The target was ribosome hibernation promoting factor from Gammaproteobacteria: MQLALSGHHVDITDSLREYTTTKFNKIKRHFDKVIDVHVILSVEKLEQKAEATIQLNGTRIFAEDTQENMYAAIDTLVDKLDRQVVKHKEKTSSHR

The starting binder was a nanobody, numbered sequentially along its chain: QVQLVESGGGLVQAGGSLRLSCAASGLTVSKYINGWFRQAPGKEREFVAAIIYSDFTSYADSVKGRFTISRDNSKNTQYLQMNSLKPEDTAVYYCAANRNPYGSFRTDYDYWGQGTQVTVSS

Here is the predicted structure of the unmutated complex.
């Protein structure tokens, strides 16, 4: 899994990178066919937004989440994406 | 008014264990980034461990596998369990809290305790 992480109006600290990378590895453990992940962290006023696109073989999954805390936004984003990845895995397995 | 109060420090033999506590008032530990730092005589203060709202933890390489950070939200308290202690762990230990919603959990702490001395004898 290749993960690209960028910030919009927020510096990507080693802490944010460590947290994001660690949380997205959860998805890799559930589905190792993940090709690319692009994560964008954004801060505007009091809103902390995390959004990501995951490229799977033959499809692309997107989610976003906004919280008062960036670490919370990342956590919820990962949960949303993980649920979508699991659904994709179940659909591809059922066609066999 | 925010207050962080450390306790549980003391003198212990190498190889021993101690559990530090950090009781908080004026903030809710589950909503903050919580951390432990230490400062040995003549050295700069260094990061030891952090825990955030989701129970995600991070450790300095020098303590990884020996120290465990945790919290008890019902007591508004965080803990640092220190096992396999070495003389190099001798320092004043500080708990800290970070309000910044995108802040580093290794730096940028806003609130600090007064510190508790830990001395590890050989």
């Amino acid at each position: 899994m290749q993960l690209a992480l960028s910030g919009h109006h927020v510096d990507i600290t080693d802490s944010l990178r460590e947290y994001t990378t660690t949380k997205f590895n959860k998805i890799k453990r559930h589905f190792d066919k993940v090709i690319d992940v692009h994560v964008i962290l954004s801060v505007e006023k009091l809103e902390q937004k995390a959004e990501a696109t995951i490229q799977l073989n033959g499809t692309r999954i997107f989610a976003e989440d906004t919280q008062e805390n960036m670490y919370a936004a990342i956590d919820t984003l990962v949960d949303k994406l993980d649920r979508q990845v699991v659904k994709h895995k179940e659909k591809t397995s059922s066609h066999r | 008014q925010v207050q962080l109060v450390e306790s549980g420090g003391g003198l212990v033999q190498a190889g021993g264990s101690l559990r530090l506590s950090c009781a908080a008032s004026g903030l809710t530990v589950s909503k903050y980034i919580n951390g432990w730092f230490r400062q040995a005589p003549g050295k700069e203060r260094e990061f030891v461990a952090a825990i955030i709202y989701s129970d995600f933890t991070s450790y300095a390489d020098s303590v990884k596998g020996r120290f465990t950070i945790s919290r008890d939200n019902s007591k508004n308290t965080q803990y640092l369990q220190m096992n396999s202690l070495k003389p190099e762990d001798t320092a004043v230990y500080y708990c800290a809290a970070n309000r910044n919603p995108y802040g580093s959990f290794r730096t940028d702490y806003d609130y600090w305790g007064q510190g508790t001395q830990v001395t590890v004898s050989s």

All structures and binding outcomes here were computed, and none was checked by experiment.

Round 1 made S54G in the binder's CDR2, where the serine hydrogen-bonded to target Y19. This mutation was predicted to worsen binding, and the starting design remained the current lead. The variant had no reliable pose. Glycine lacks the hydroxyl and loosens the backbone, and either could have mattered.

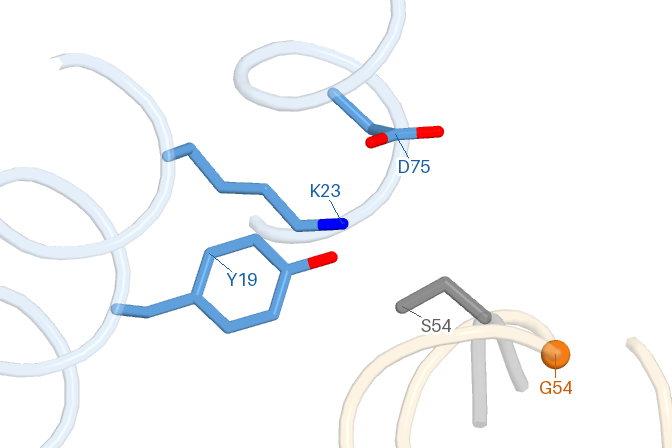
S54G is shown near target Y19, K23 and D75, with the old side chain gray, the new one orange and target residues blue. Throughout, dashed lines are the polar contacts of just the one model drawn; a bond that most other predictions lack is treated as absent in the text.

Round 2 built F56Y in CDR2, where the phenylalanine lay against E18, Y19 and T22 on a target helix. The variant was the stronger predicted binder and became the current lead. Y56 kept the packing on Y19 and T22 and hydrogen-bonded to E18, while binder Y102 gained contact with target M70. Tyrosine probably suited this spot by keeping the ring and offering a donor to the nearby carboxylate.

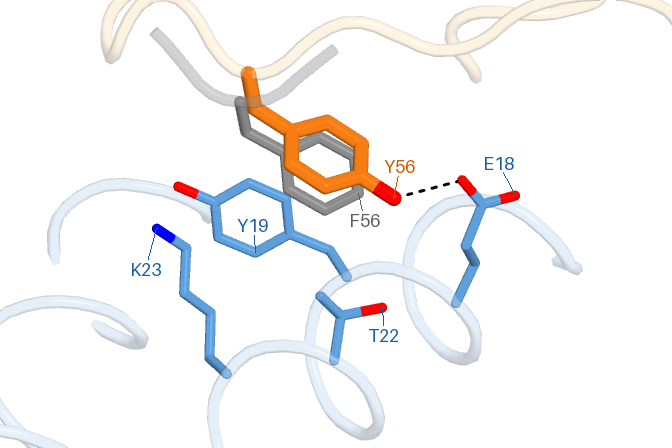
F56Y is shown with target E18, Y19, T22 and K23.

Round 3 paired Y53S in CDR2 with R106G in CDR3. The tyrosine had rested on target N69 and Y71, and the arginine had formed a salt bridge with target E18. Under these mutations, predicted affinity fell sharply. No trustworthy pose emerged, and the loss of packing could not be separated from the loss of charge pairing.

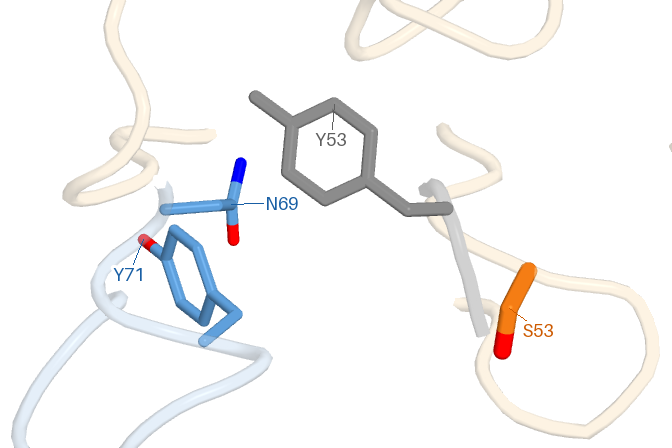
Y53S is shown near target N69 and Y71, with the variant overlaid on the earlier pose.

Round 4 combined S58E in CDR2 with F105Y in CDR3. S58 had hydrogen-bonded to target E18, while F105 touched target S15, E18 and Y71 and bonded to S15 through its backbone. Versus the current lead, this variant was probably a much weaker binder. Its placement was uncertain. A glutamate beside E18 might have been repelled, although S58E was not tested alone.

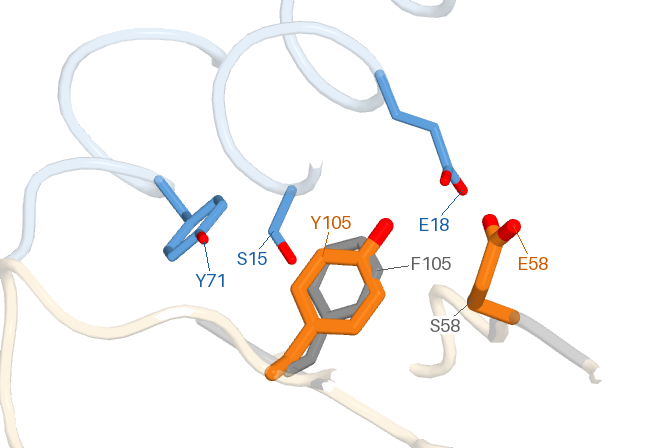
F105Y and S58E are shown near target S15, E18 and Y71, with the variant overlaid on the earlier pose.

Round 5 introduced I52L in CDR2 and G103P in CDR3. I52 had packed against target Y19 and Y71, and the G103 backbone had hydrogen-bonded to Y71. The bottom line was far poorer predicted binding, with no dependable pose. Proline restricts the backbone and lacks an amide hydrogen, while leucine branches differently from isoleucine, so either could have spoiled the fit.

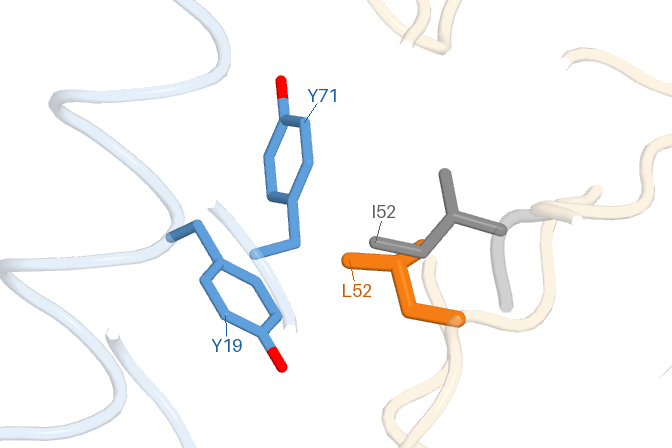
I52L is shown with target Y19 and Y71.

Round 6 made Y102T and F105Y, both in CDR3. Y102 had reached target V10, V43 and M70, while F105 sat against target S15, E18 and Y71. The pair was predicted to worsen binding greatly, and the binder found no convincing position. Threonine may have been too short to cover that nonpolar patch, but its effect was not isolated.

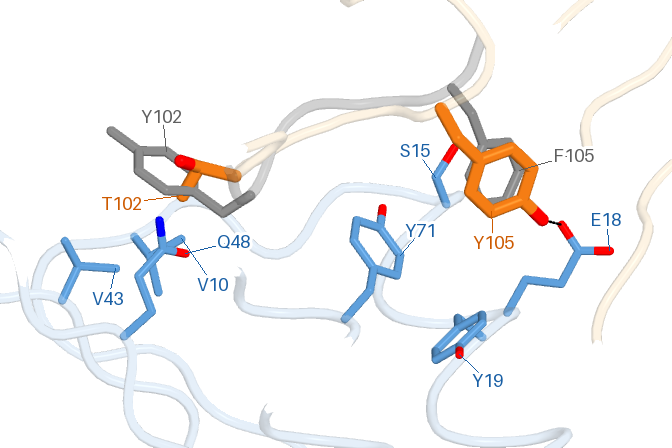
Y102T and F105Y are shown with target V10, S15, E18, Y19, V43, Q48 and Y71.

Round 7 built F105Y alone, adding a hydroxyl to the ring that touched target S15, E18 and Y71. This variant was the weaker predicted binder. Y105 kept the old contacts, reached target Y19 and hydrogen-bonded to E18. However, binder Y56 lost its own bond to E18, and binder Y102 left target M70. The new bond may simply have displaced an existing one.

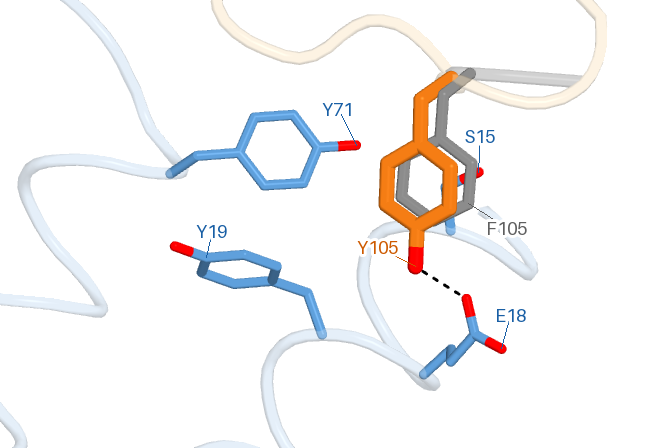
F105Y is shown with target S15, E18, Y19 and Y71.

Round 8 joined Y102F to F105I. Y102 had covered target V10, V43 and M70, and F105 had met target S15, E18 and Y71. Under this pair, computed affinity dropped steeply and the pose became unreliable. Both replacements were hydrophobic, suggesting that nonpolar character alone could not substitute for Y102's hydroxyl, F105's flat ring, or both.

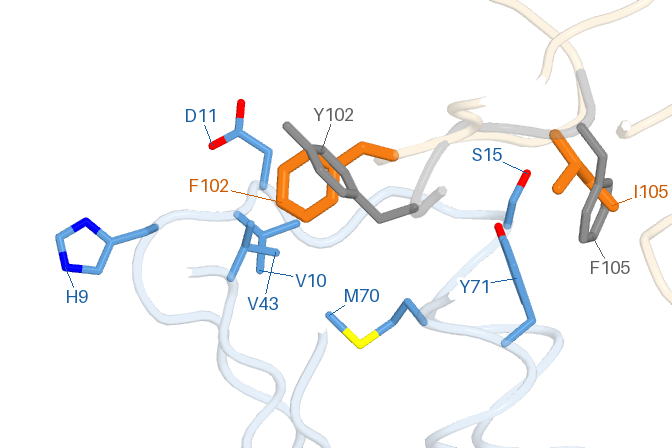
Y102F and F105I are shown near target H9, V10, D11, S15, V43, M70 and Y71, with the variant overlaid on the earlier pose.

Round 9 paired S58F with F105Y, replacing the serine bonded to target E18 and the ring lying on target S15, E18 and Y71. Versus the current lead, the variant was probably the stronger binder, and both mutations were carried forward. F58 packed against E18. Y105 lay along target D14, S15 and E18, bonding to the first two through its backbone and also hydrogen-bonding to E18.

The interface rearranged around them. Binder Y53 reached target Y19, and the backbones of binder P101 and Y102 bonded to target Y71 and T13, respectively. Binder S54 and Y56 lost their hydrogen bonds, and P101 left target Q48. Since F105Y alone had scored worse, F58 appeared to make the difference in this pairing, perhaps by covering the nonpolar stem of E18 and favoring the new arrangement.

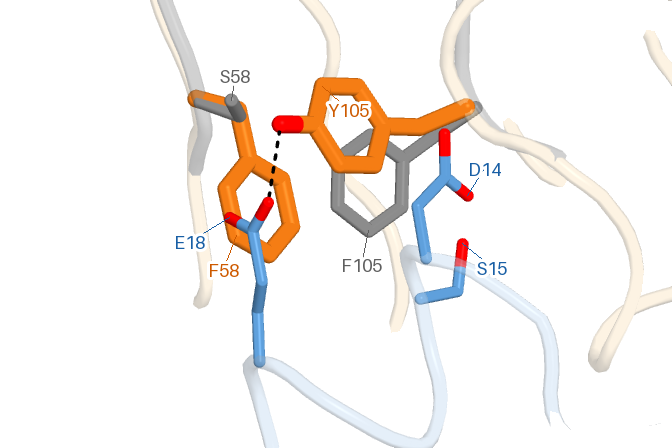
F105Y and S58F are shown with target D14, S15 and E18, with the old binder overlaid on the new pose.

Round 10 made Y32S in CDR1, where the tyrosine had no consistent contact with the target. The bottom line was poorer predicted binding. S32 made no lasting contact either, but the pose moved. Binder F58 traded target E18 for Y19, and binder Y56 left target T22. Binder Y53 left Y19 and bonded to target D75, while binder P101 returned to target Q48. Y32 may have supported the binding loops indirectly.

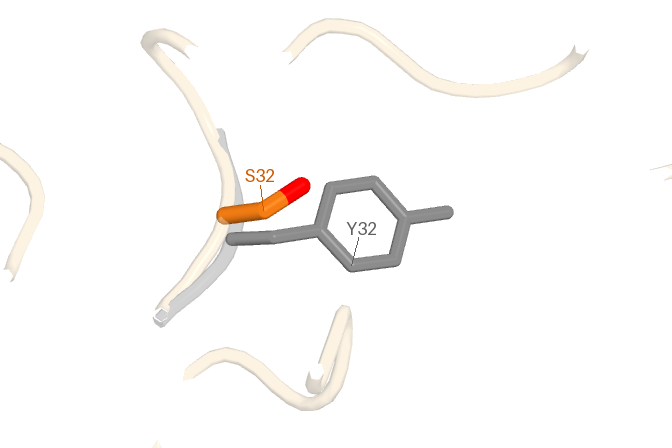
Y32S is shown with the old binder overlaid on the new pose and no target residue near enough to draw.

Round 11 combined Y53I with R99K in CDR3. Y53 had touched target Y19, N69 and Y71, whereas R99 had no steady partner on the target. The pair was predicted to improve binding and became the current lead. I53 touched only Y71, and K99 stayed clear of the target. Binder S54 gained packing on Y71, while binder P101 lost its backbone bond to it. The contacts did not clearly explain the gain, and neither mutation could be credited alone.

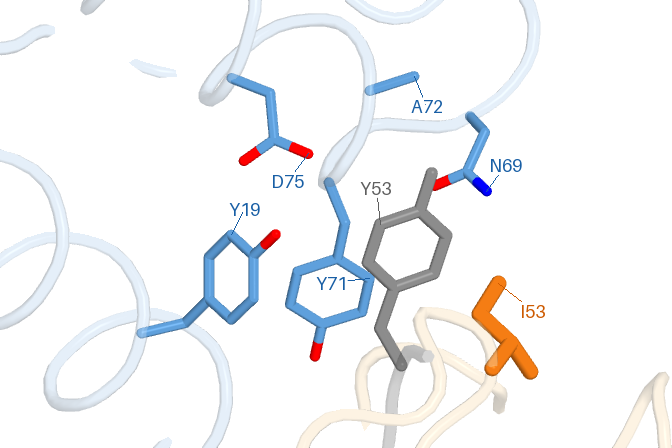
Y53I is shown with target Y19, N69, Y71, A72 and D75.

Round 12 built Y56H together with S104Y in CDR3. Y56 had rested on target Y19 and T22, and S104 had hydrogen-bonded to target D14. The variant was by far the weaker predicted binder and had no credible pose. Histidine offered a smaller, more polar ring, while tyrosine may have crowded the serine's place.

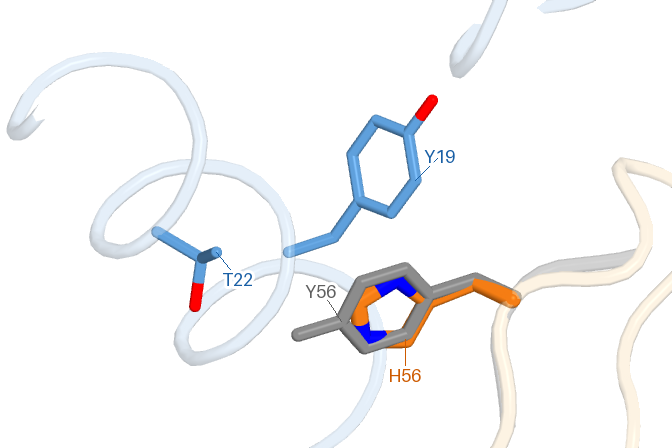
Y56H is shown near target Y19 and T22, with the variant overlaid on the earlier pose.

Round 13 paired I53G with Y102F. I53 had leaned on target Y71. Y102 by then packed against target L16, M70 and Y71, with hydrogen bonds from its backbone to target T13 and from its side chain to the M70 backbone. Under these mutations, modelled affinity fell a long way, leaving no settled pose. Removing the isoleucine's packing, the tyrosine's hydroxyl, or both could have been responsible.

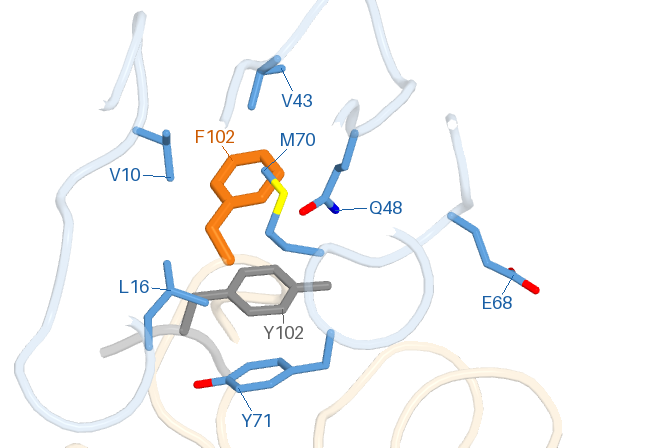
Y102F is shown with target V10, L16, V43, Q48, E68, M70 and Y71.

Round 14 made Y102S and Y105L, replacing the ring against target L16, M70 and Y71 and the ring along target D14, S15 and E18. Versus the current lead, this was probably a far weaker binder. It could not be placed with confidence. Serine was likely too short to reach M70, and leucine had no hydroxyl for E18, though their effects were not separated.

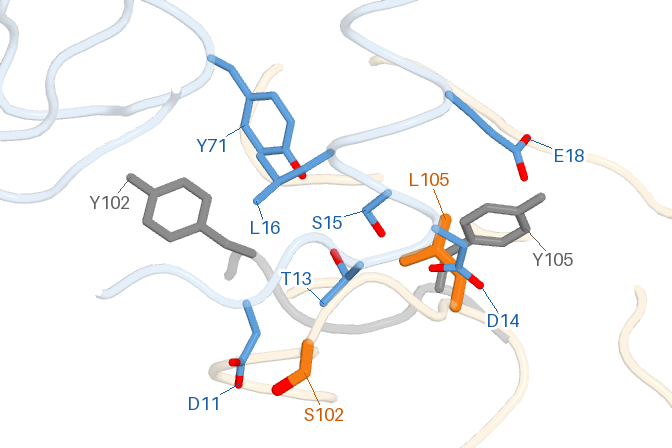
Y102S and Y105L are shown near target D11, T13, D14, S15, L16, E18 and Y71, with the variant overlaid on the earlier pose.

Round 15 combined Y56F with S104V. Y56 had packed on target Y19 and T22, and S104 had bonded to target D14. The bottom line was much poorer predicted binding. F56 kept the packing and added target K23, while V104 touched target S15 without bonding to D14. Binder F58 and Y102 gained contacts with S15, and binder P101 bonded to target Y71 again. However, binder I53 and S54 left Y71, and binder G103 lost its bond to target T13. The added contacts apparently did not offset these losses, which could not be traced to one mutation.

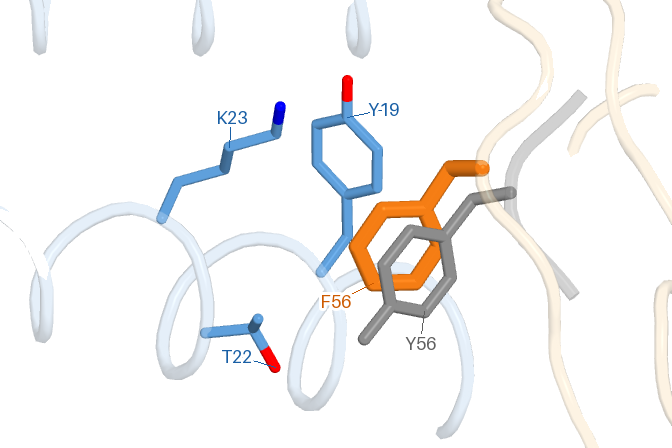
Y56F is shown with target Y19, T22 and K23.

Round 16 made G103L alone, at a glycine whose backbone hydrogen-bonded to target T13 and S15. The mutation was predicted to worsen binding severely, and no reliable pose remained. Together with the earlier proline variant, this suggested that the loop needed glycine's small size or backbone freedom to approach the start of the target helix.

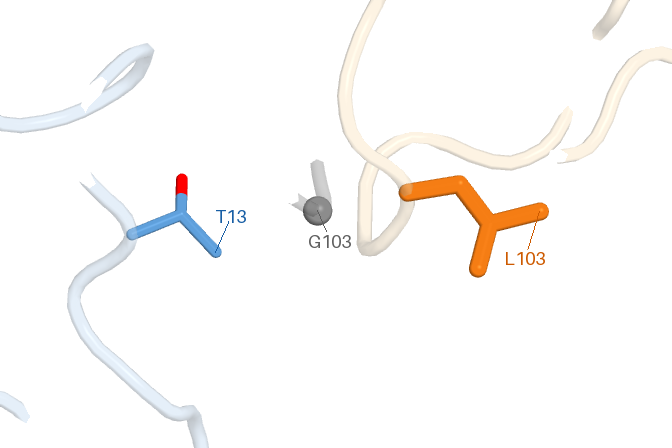
G103L is shown with target T13.

Round 17 built Y102F with R106N. Y102 had lain against target L16, M70 and Y71 and bonded to T13 and the M70 backbone, whereas R106 only grazed target D14. The variant was much the weaker predicted binder, with an uncertain pose. The missing hydroxyl was a plausible cause, but so was the loss of positive charge near an acidic surface.

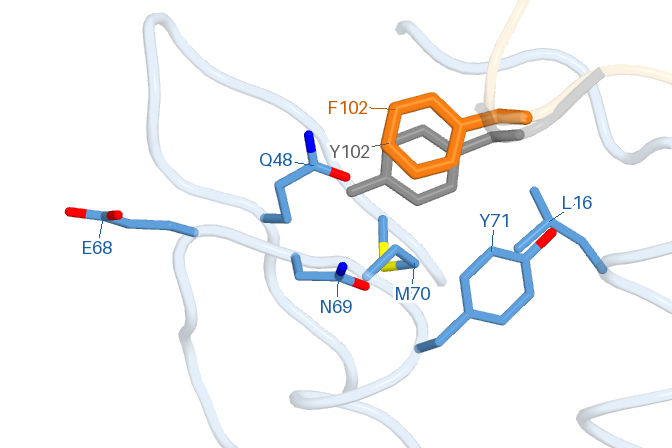
Y102F is shown with target L16, Q48, E68, N69, M70 and Y71.

The best design overall came from round 11. It carried Y53I, F56Y, S58F, R99K and F105Y, and was predicted to bind far better than the start, with a confidently modelled interface: QVQLVESGGGLVQAGGSLRLSCAASGLTVSKYINGWFRQAPGKEREFVAAIIISDYTFYADSVKGRFTISRDNSKNTQYLQMNSLKPEDTAVYYCAANKNPYGSYRTDYDYWGQGTQVTVSS

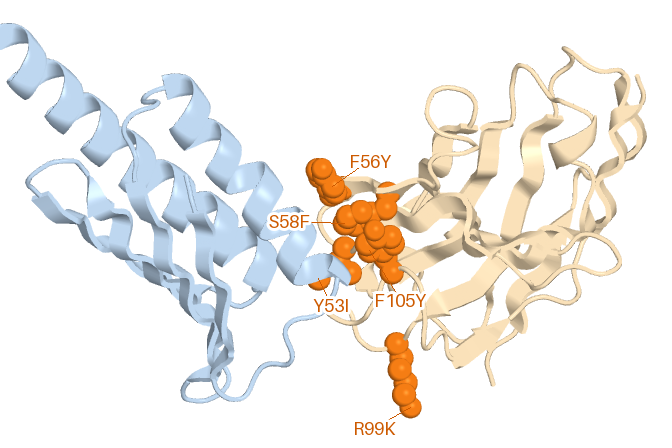
The final complex is shown with the target pale blue, the binder pale orange and the side chains that differ from the start as orange spheres.

The predictions favored a binder that covered the target's Y19 and Y71 with CDR2 and met its T13 to E18 stretch with CDR3. In CDR2, that meant isoleucines at 52 and 53 and serine at 54 against the target tyrosines, tyrosine at 56 over Y19 and T22, and phenylalanine at 58 against E18.

In CDR3, the predictions favored tyrosine at 102, packing on target L16, M70 and Y71 while bonding to the M70 backbone, and glycine at 103 for close backbone contact. They also favored serine at 104 for target D14, and tyrosine at 105 for target E18 when accompanied by F58.

The clearest changes to avoid, on these predictions, were bulk at binder position 103, glycine at 54, serine at 32 and F105Y on its own. Replacing Y102, S104 or R106, cutting 53 down to serine or glycine, and putting an acid at 58 also fared badly, but only ever in pairs, so those warnings were less certain.